# Substitutions in a nanobody against a Deinococcus DNA-binding protein

The target is a DNA-binding protein from Deinococcus: MIKDDMAIHAGVPEKAIKAALKQFDLEADLSGVTWDLARSRPGRPTKVYFEAEEMAQIQDAKKKLEQLLNDSGFDLYP

The starting nanobody, numbered sequentially along its chain: QVQLQESGGGLVQAGGSLRLSCAGSGRMSIILVMAWFRQAPGKEREFVSSIVTDGGRTVYRDSVKGRFTIARDNAANAVYLQMNSLKPEDTAVYYCAALDSEDAEVYWGQGTQVTVSS

The two are predicted to dock like this:
Amino acid sequence: MIKDDMAIHAGVPEKAIKAALKQFDLEADLSGVTWDLARSRPGRPTKVYFEAEEMAQIQDAKKKLEQLLNDSGFDLYP
Amino acid sequence: QVQLQESGGGLVQAGGSLRLSCAGSGRMSIILVMAWFRQAPGKEREFVSSIVTDGGRTVYRDSVKGRFTIARDNAANAVYLQMNSLKPEDTAVYYCAALDSEDAEVYWGQGTQVTVSS
Repeated sequence: MIKDDMAIHAGVPEKAIKAALKQFDLEADLSGVTWDLARSRPGRPTKVYFEAEEMAQIQDAKKKLEQLLNDSGFDLYP
Repeated sequence: QVQLQESGGGLVQAGGSLRLSCAGSGRMSIILVMAWFRQAPGKEREFVSSIVTDGGRTVYRDSVKGRFTIARDNAANAVYLQMNSLKPEDTAVYYCAALDSEDAEVYWGQGTQVTVSS
């Protein structure tokens, strides 16, 4: 299993990130990717951890999470 | 705070069609996604299809693309799964699910049995 992470800037609410991750779980059921959402502190980036058999699966998961957050109106790269 | 009730399951011959319905009640205004899952005997529950309540974006598992169609009725707080060209491997209990936008909770219905005979 390979592990990786991404940080999402503090302007994106943790609740929105969790909802997007849960939507990812529902829609990418066969992705082979699991995630863990680190508890964030106010004003700090939220860290999302990924684990999968191959890095390509994690890269696809990161891309999907970015898409879901963008669809919800959040700019991840202001 | 959300209740889901599936209906429309039954016995159908291979190649046939069936339409599942999922009626939602309670705080449906906070629901972000509605989805269908299925579970065959001895297997884990698996994703079938989903629809975003705002904008209507749909997703399908590869094995059902072109055969199944998910659709939403905003006025009725309902989602439908039209299943065409059914195969014996589609035999399963089909579950409706809803994801809320507030607490990221997933709500599940009780399931409806679909049996596809050869």

All structures and changes in binding here come from computation, not experiment.

## Round 1: Ala104Tyr

With Ala104Tyr in the nanobody's CDR3, predicted affinity decreases. The alanine lies against a target helix at Lys18, Ala19 and Lys22, whereas the tyrosine variant cannot be placed reliably. There may be room for a methyl group here but not for a ring. The starting design remains the template.

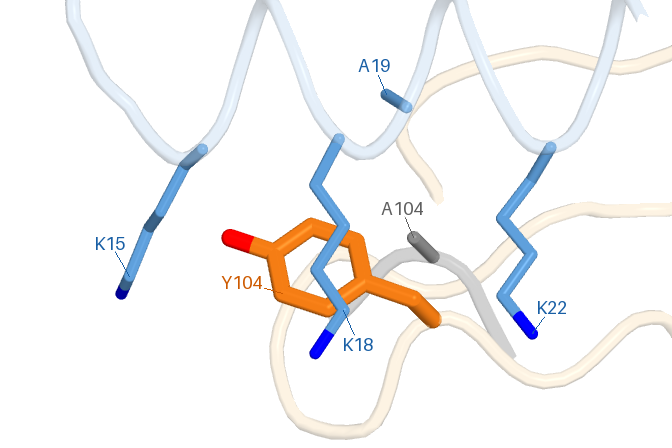
Ala104Tyr, with the old side chain gray, the new one orange, and target Lys15, Lys18, Ala19 and Lys22 blue. In every panel, a dashed line is a polar contact in that particular model; the discussion ignores those that don't recur across predictions.

## Round 2: Leu32Tyr

Leu32Tyr, in CDR1, scores below the template and is dropped. The leucine only grazes target Gln23, and with tyrosine the binding mode becomes uncertain. So light a contact does little to explain the loss.

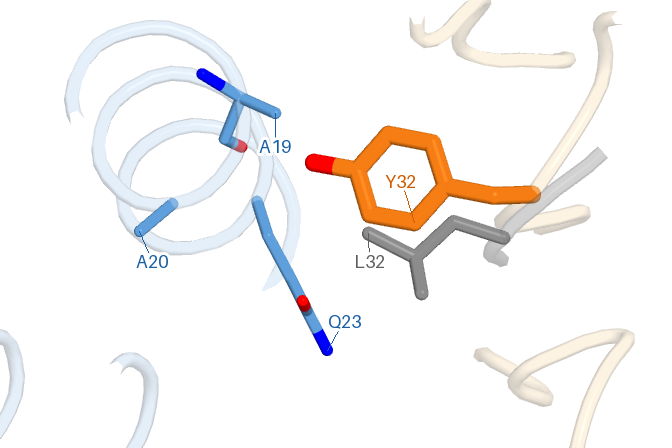
Leu32Tyr beside target Ala19, Ala20 and Gln23.

## Round 3: Thr53Val and Asp54Gly

Together, Thr53Val and Asp54Gly in CDR2 are predicted to stabilize the complex. Neither position keeps a consistent contact with the target before or after, but nearby binder Arg57 now rests against target Gln67. The benefit may be indirect, through the shape of the loop, and cannot be assigned to either substitution. Both enter the template.

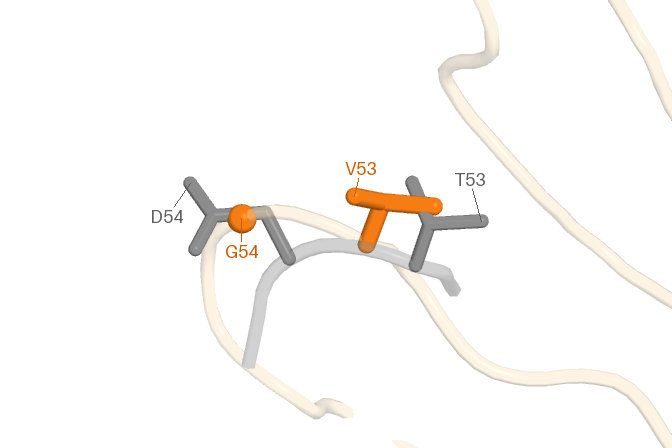
Thr53Val and Asp54Gly, with no target residue near enough to draw.

## Round 4: Leu99Val and Asp103Glu

Predicted affinity decreases sharply with Leu99Val and Asp103Glu in CDR3. Leu99 spans target Lys22, Gln23 and Leu26, while Asp103 only brushes target Lys18. The variant has no dependable placement. A shorter valine might fall short of the helix, though it is not tested alone. Neither change is kept.

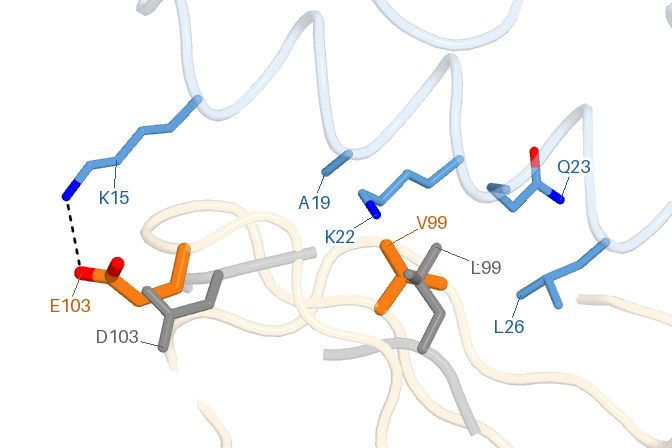
Leu99Val and Asp103Glu with target Lys15, Ala19, Lys22, Gln23 and Leu26.

## Round 5: Glu102Ile and Ala104Ser

The CDR3 pair Glu102Ile and Ala104Ser scores far below the template, which stands. Glu102 lightly touches target Lys15, and Ala104 sits against target Lys18 and Lys22. The new contacts are uncertain, but removing a negative charge near lysines could be costly, as could putting a hydroxyl in a snug site.

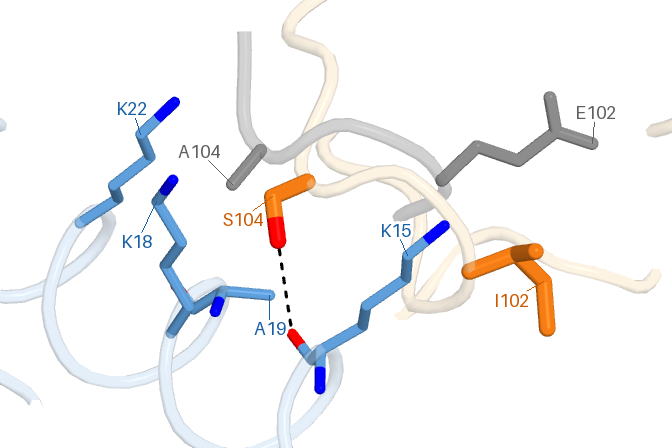
Glu102Ile and Ala104Ser near target Lys15, Lys18, Ala19 and Lys22.

## Round 6: Ser50Trp, Asp103Tyr and Ala104Val

Combining Ser50Trp, Asp103Tyr and Ala104Val is expected to give a much weaker binder. Ser50, in CDR2, hydrogen-bonds to target Glu27, and the two CDR3 positions lie by target Lys18. All three side chains grow, and no convincing binding mode emerges. Crowding or loss of the serine's bond may be responsible. The template is unchanged.

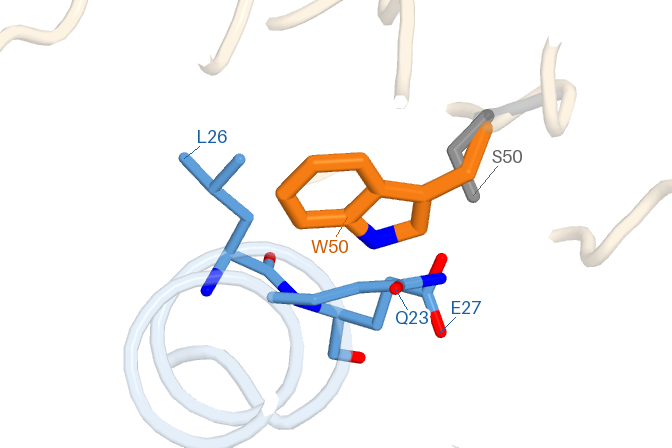
Ser50Trp overlaid on the earlier design's pose, with target Gln23, Leu26 and Glu27.

## Round 7: Val52Gln

With Val52Gln in CDR2, predicted affinity increases. Valine scarcely reaches target Gln23, whereas glutamine forms a hydrogen bond with it. The longer, amide-tipped side chain probably suits this polar neighbour better than a short hydrocarbon does. Gln52 is carried forward.

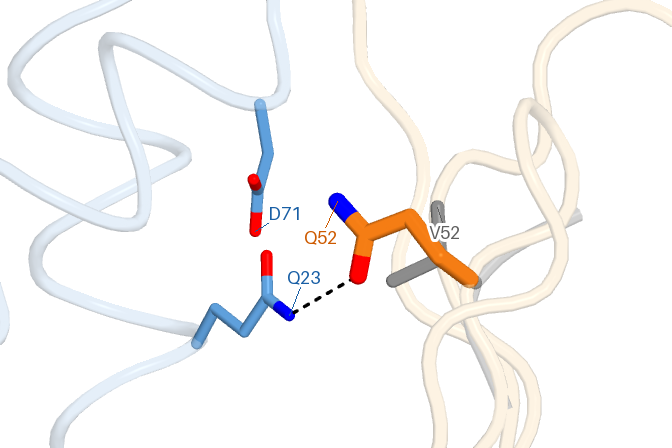
Val52Gln with target Gln23 and Asp71.

## Round 8: Ala104Asp

Ala104Asp is predicted to destabilize the complex greatly and is discarded. The alanine's fit against target Lys18, Ala19 and Lys22 gives way to an uncertain placement. An acid between lysines looks attractive, but close packing on the helix may leave a carboxylate short of both space and water.

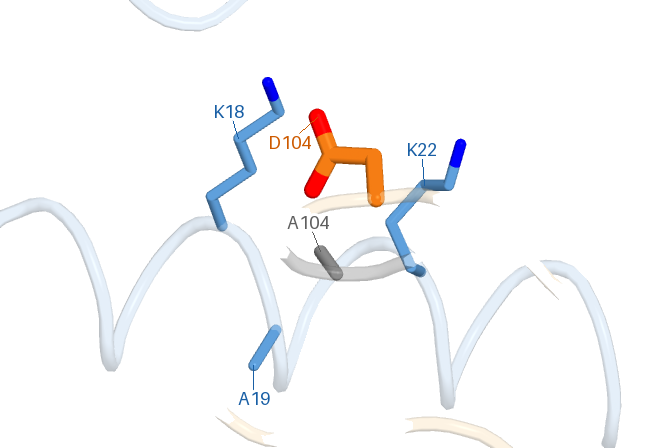
Ala104Asp overlaid on the earlier design's pose, with target Lys18, Ala19 and Lys22.

## Round 9: Leu99Tyr, Asp103Asn and Ala104Leu

The variant with Leu99Tyr, Asp103Asn and Ala104Leu scores far below the template and is set aside. Leu99 and Ala104 together line the target helix from Lys18 to Leu26, with Asp103 at the margin. Enlarging both packing residues could push CDR3 away, although the model is too uncertain to show this.

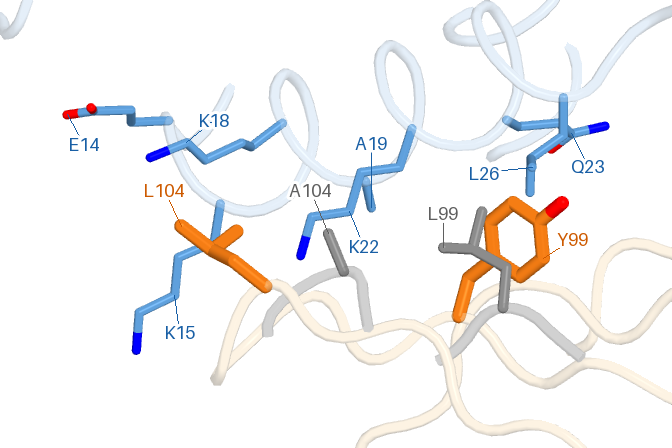
Leu99Tyr and Ala104Leu facing target Lys18, Ala19, Lys22, Gln23 and Leu26.

## Round 10: Ser50Tyr, Leu99Ile and Ala104Tyr

Ser50Tyr, Leu99Ile and Ala104Tyr bring a large decrease in predicted affinity. They alter both the hydrogen-bond partner of target Glu27 and the packing around target Lys22, and no reliable arrangement results. Tyrosine at 104 is already unfavorable alone in round 1, but its share here is unknown. None is retained.

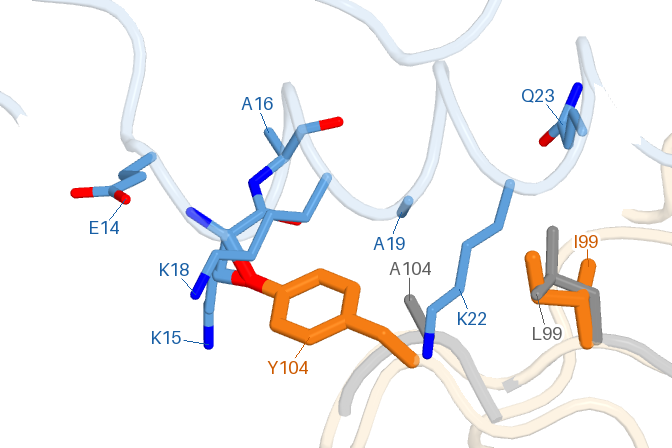
Leu99Ile and Ala104Tyr near target Lys15, Lys18, Ala19, Lys22 and Gln23.

## Round 11: Val59Arg

The CDR2 variant Val59Arg is expected to be a weaker binder. Valine rests on target Glu27, while arginine makes salt bridges to target Glu27 and Asp71. Binder Trp108 also gains contact with target Leu26, but binder Ser50 loses its packing against Glu27. The bridges perhaps fail to repay that loss and the cost of desolvating and ordering an arginine. Val59 stays.

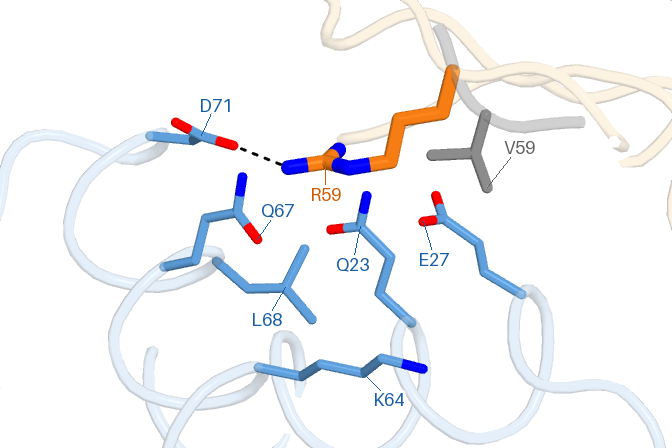
Val59Arg among target Glu27, Lys64, Gln67, Leu68 and Asp71.

## Round 12: Leu32His and Ser50Lys

Leu32His with Ser50Lys is predicted to destabilize the complex severely, so the template stands. Leu32 skims target Ala19, Gln23 and Ser72, and Ser50 bonds to target Glu27; their replacements cannot be located with confidence. Lysine complements the glutamate in charge but may be too long for a site that serine already reaches.

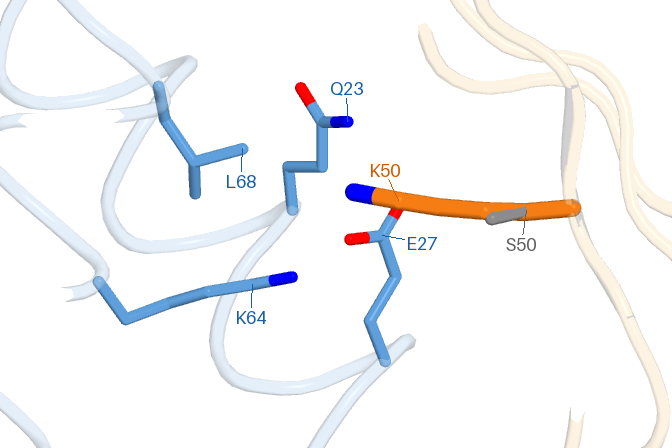
Ser50Lys overlaid on the earlier design's pose, with target Gln23, Glu27, Lys64 and Leu68.

## Round 13: Val33Ile and Ser50Asn

Val33Ile and Ser50Asn together score far below the template and are dropped. Val33, in CDR1, sits against target Gln23, and Ser50 meets target Glu27 one helical turn along. Even these modest enlargements leave the binding mode unresolved, which suggests a tight fit at one or both positions.

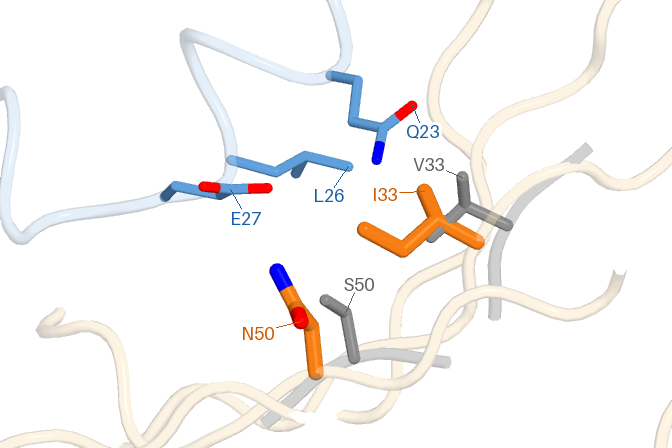
Val33Ile and Ser50Asn with target Gln23, Leu26 and Glu27.

## Round 14: Leu32Ala

On its own, Leu32Ala decreases predicted affinity steeply. The light contacts with target Ala19, Gln23 and Ser72 disappear, and binder Ala104 loses target Ala19, although binder Phe47 gains packing against target Asp29. The leucine, which is kept, may help seat the neighbouring loops despite touching so little itself.

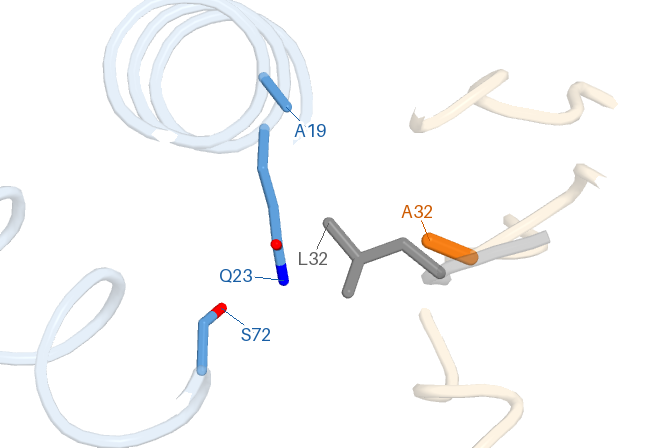
Leu32Ala beside target Ala19, Gln23 and Ser72.

## Round 15: Val106Ser

A much weaker binder is expected from Val106Ser in CDR3. Valine presses against target Leu26, while serine makes no lasting contact with the target. The likely cost is lost hydrophobic cover over that leucine, which a small polar group cannot supply. The template keeps Val106.

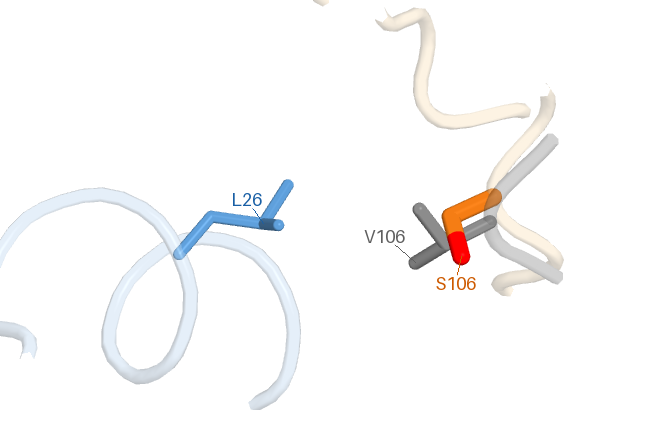
Val106Ser next to target Leu26.

## Round 16: Arg57Lys, Leu99Met and Asp103Arg

With Arg57Lys, Leu99Met and Asp103Arg, the design scores far below the template and is not kept. In the template, Arg57 forms salt bridges with target Glu27 and Asp71, Leu99 covers target Lys22, Gln23 and Leu26, and Asp103 grazes target Lys18. The variant's contacts are uncertain. Methionine may fit less well than leucine, or Arg103 may be repelled by the target's lysines.

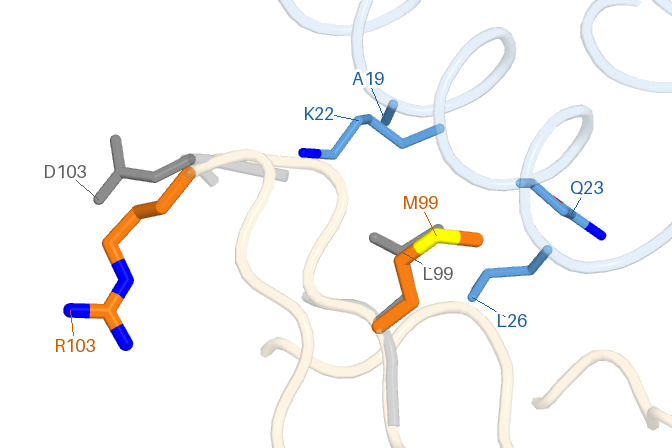
Leu99Met and Asp103Arg overlaid on the earlier design's pose, with target Ala19, Lys22, Gln23 and Leu26.

## Round 17: Gln52Arg, Arg57Lys and Asp103Glu

Predicted affinity increases with Gln52Arg, Arg57Lys and Asp103Glu. Arg52 preserves the hydrogen bond to target Gln23, bonds to target Ser72 as well, and lies against target Asp71. Lys57 keeps the salt bridge to Asp71 and loses that to Glu27, but also avoids the arginine's close approach to the like-charged target Lys64. Glu103, like the aspartate, only brushes target Lys18. The contacts point toward CDR2 as the source of the gain, though no substitution is isolated. All three are kept.

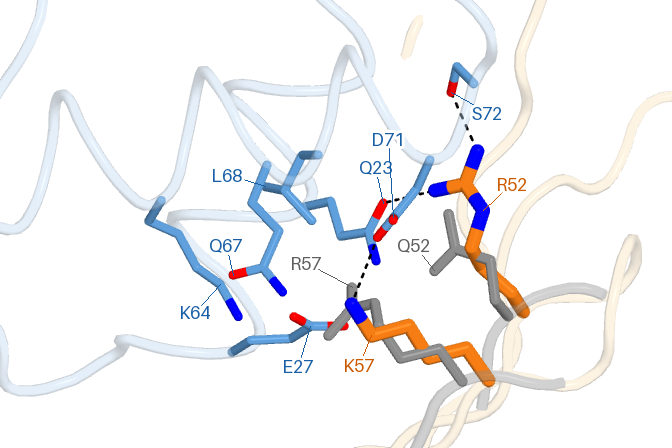
Gln52Arg and Arg57Lys with target Gln23, Glu27, Lys64, Asp71 and Ser72.

## The final design and what the target asks for

The best design comes from round 17 and carries Val52Arg, Thr53Val, Asp54Gly, Arg57Lys and Asp103Glu. It scores far above the starting nanobody, and its interface is predicted with confidence.

Final sequence: QVQLQESGGGLVQAGGSLRLSCAGSGRMSIILVMAWFRQAPGKEREFVSSIRVGGGKTVYRDSVKGRFTIARDNAANAVYLQMNSLKPEDTAVYYCAALDSEEAEVYWGQGTQVTVSS

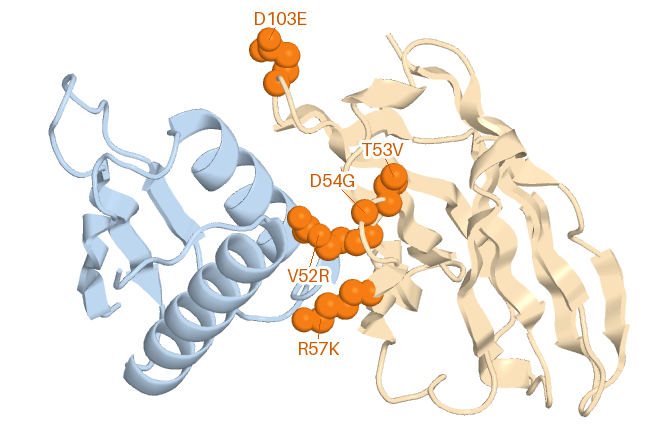
The whole final complex, with the target pale blue, the binder pale orange and side chains that differ from the start as orange spheres.

The predictions favor a hydrophobic cover over target Leu26, supplied by binder Val106 and the framework residues Phe37, Phe47 and Trp108, with Phe47 also making a backbone hydrogen bond to target Asp29. Along the same helix they favor closely fitted binder side chains: Ala104 against Lys18, Ala19 and Lys22, Leu99 against Lys22 and Gln23, Val33 against Gln23, and Val59 and the small hydrogen-bonding Ser50 against Glu27.

Around this core, they favor long, positively charged side chains at binder positions 52 and 57, directed toward target Asp71 and its polar neighbours, while binder Glu102 pairs with target Lys15. Every predicted gain involves this stretch of CDR2.

They disfavor bulk or an acid at binder position 104, serine at 106, tyrosine or alanine at 32, and arginine at 59 despite its salt bridges. Every variant that replaces Ser50 or Leu99 also scores far lower, always alongside other substitutions, so the safer course is to preserve the fitted core and vary its polar edge.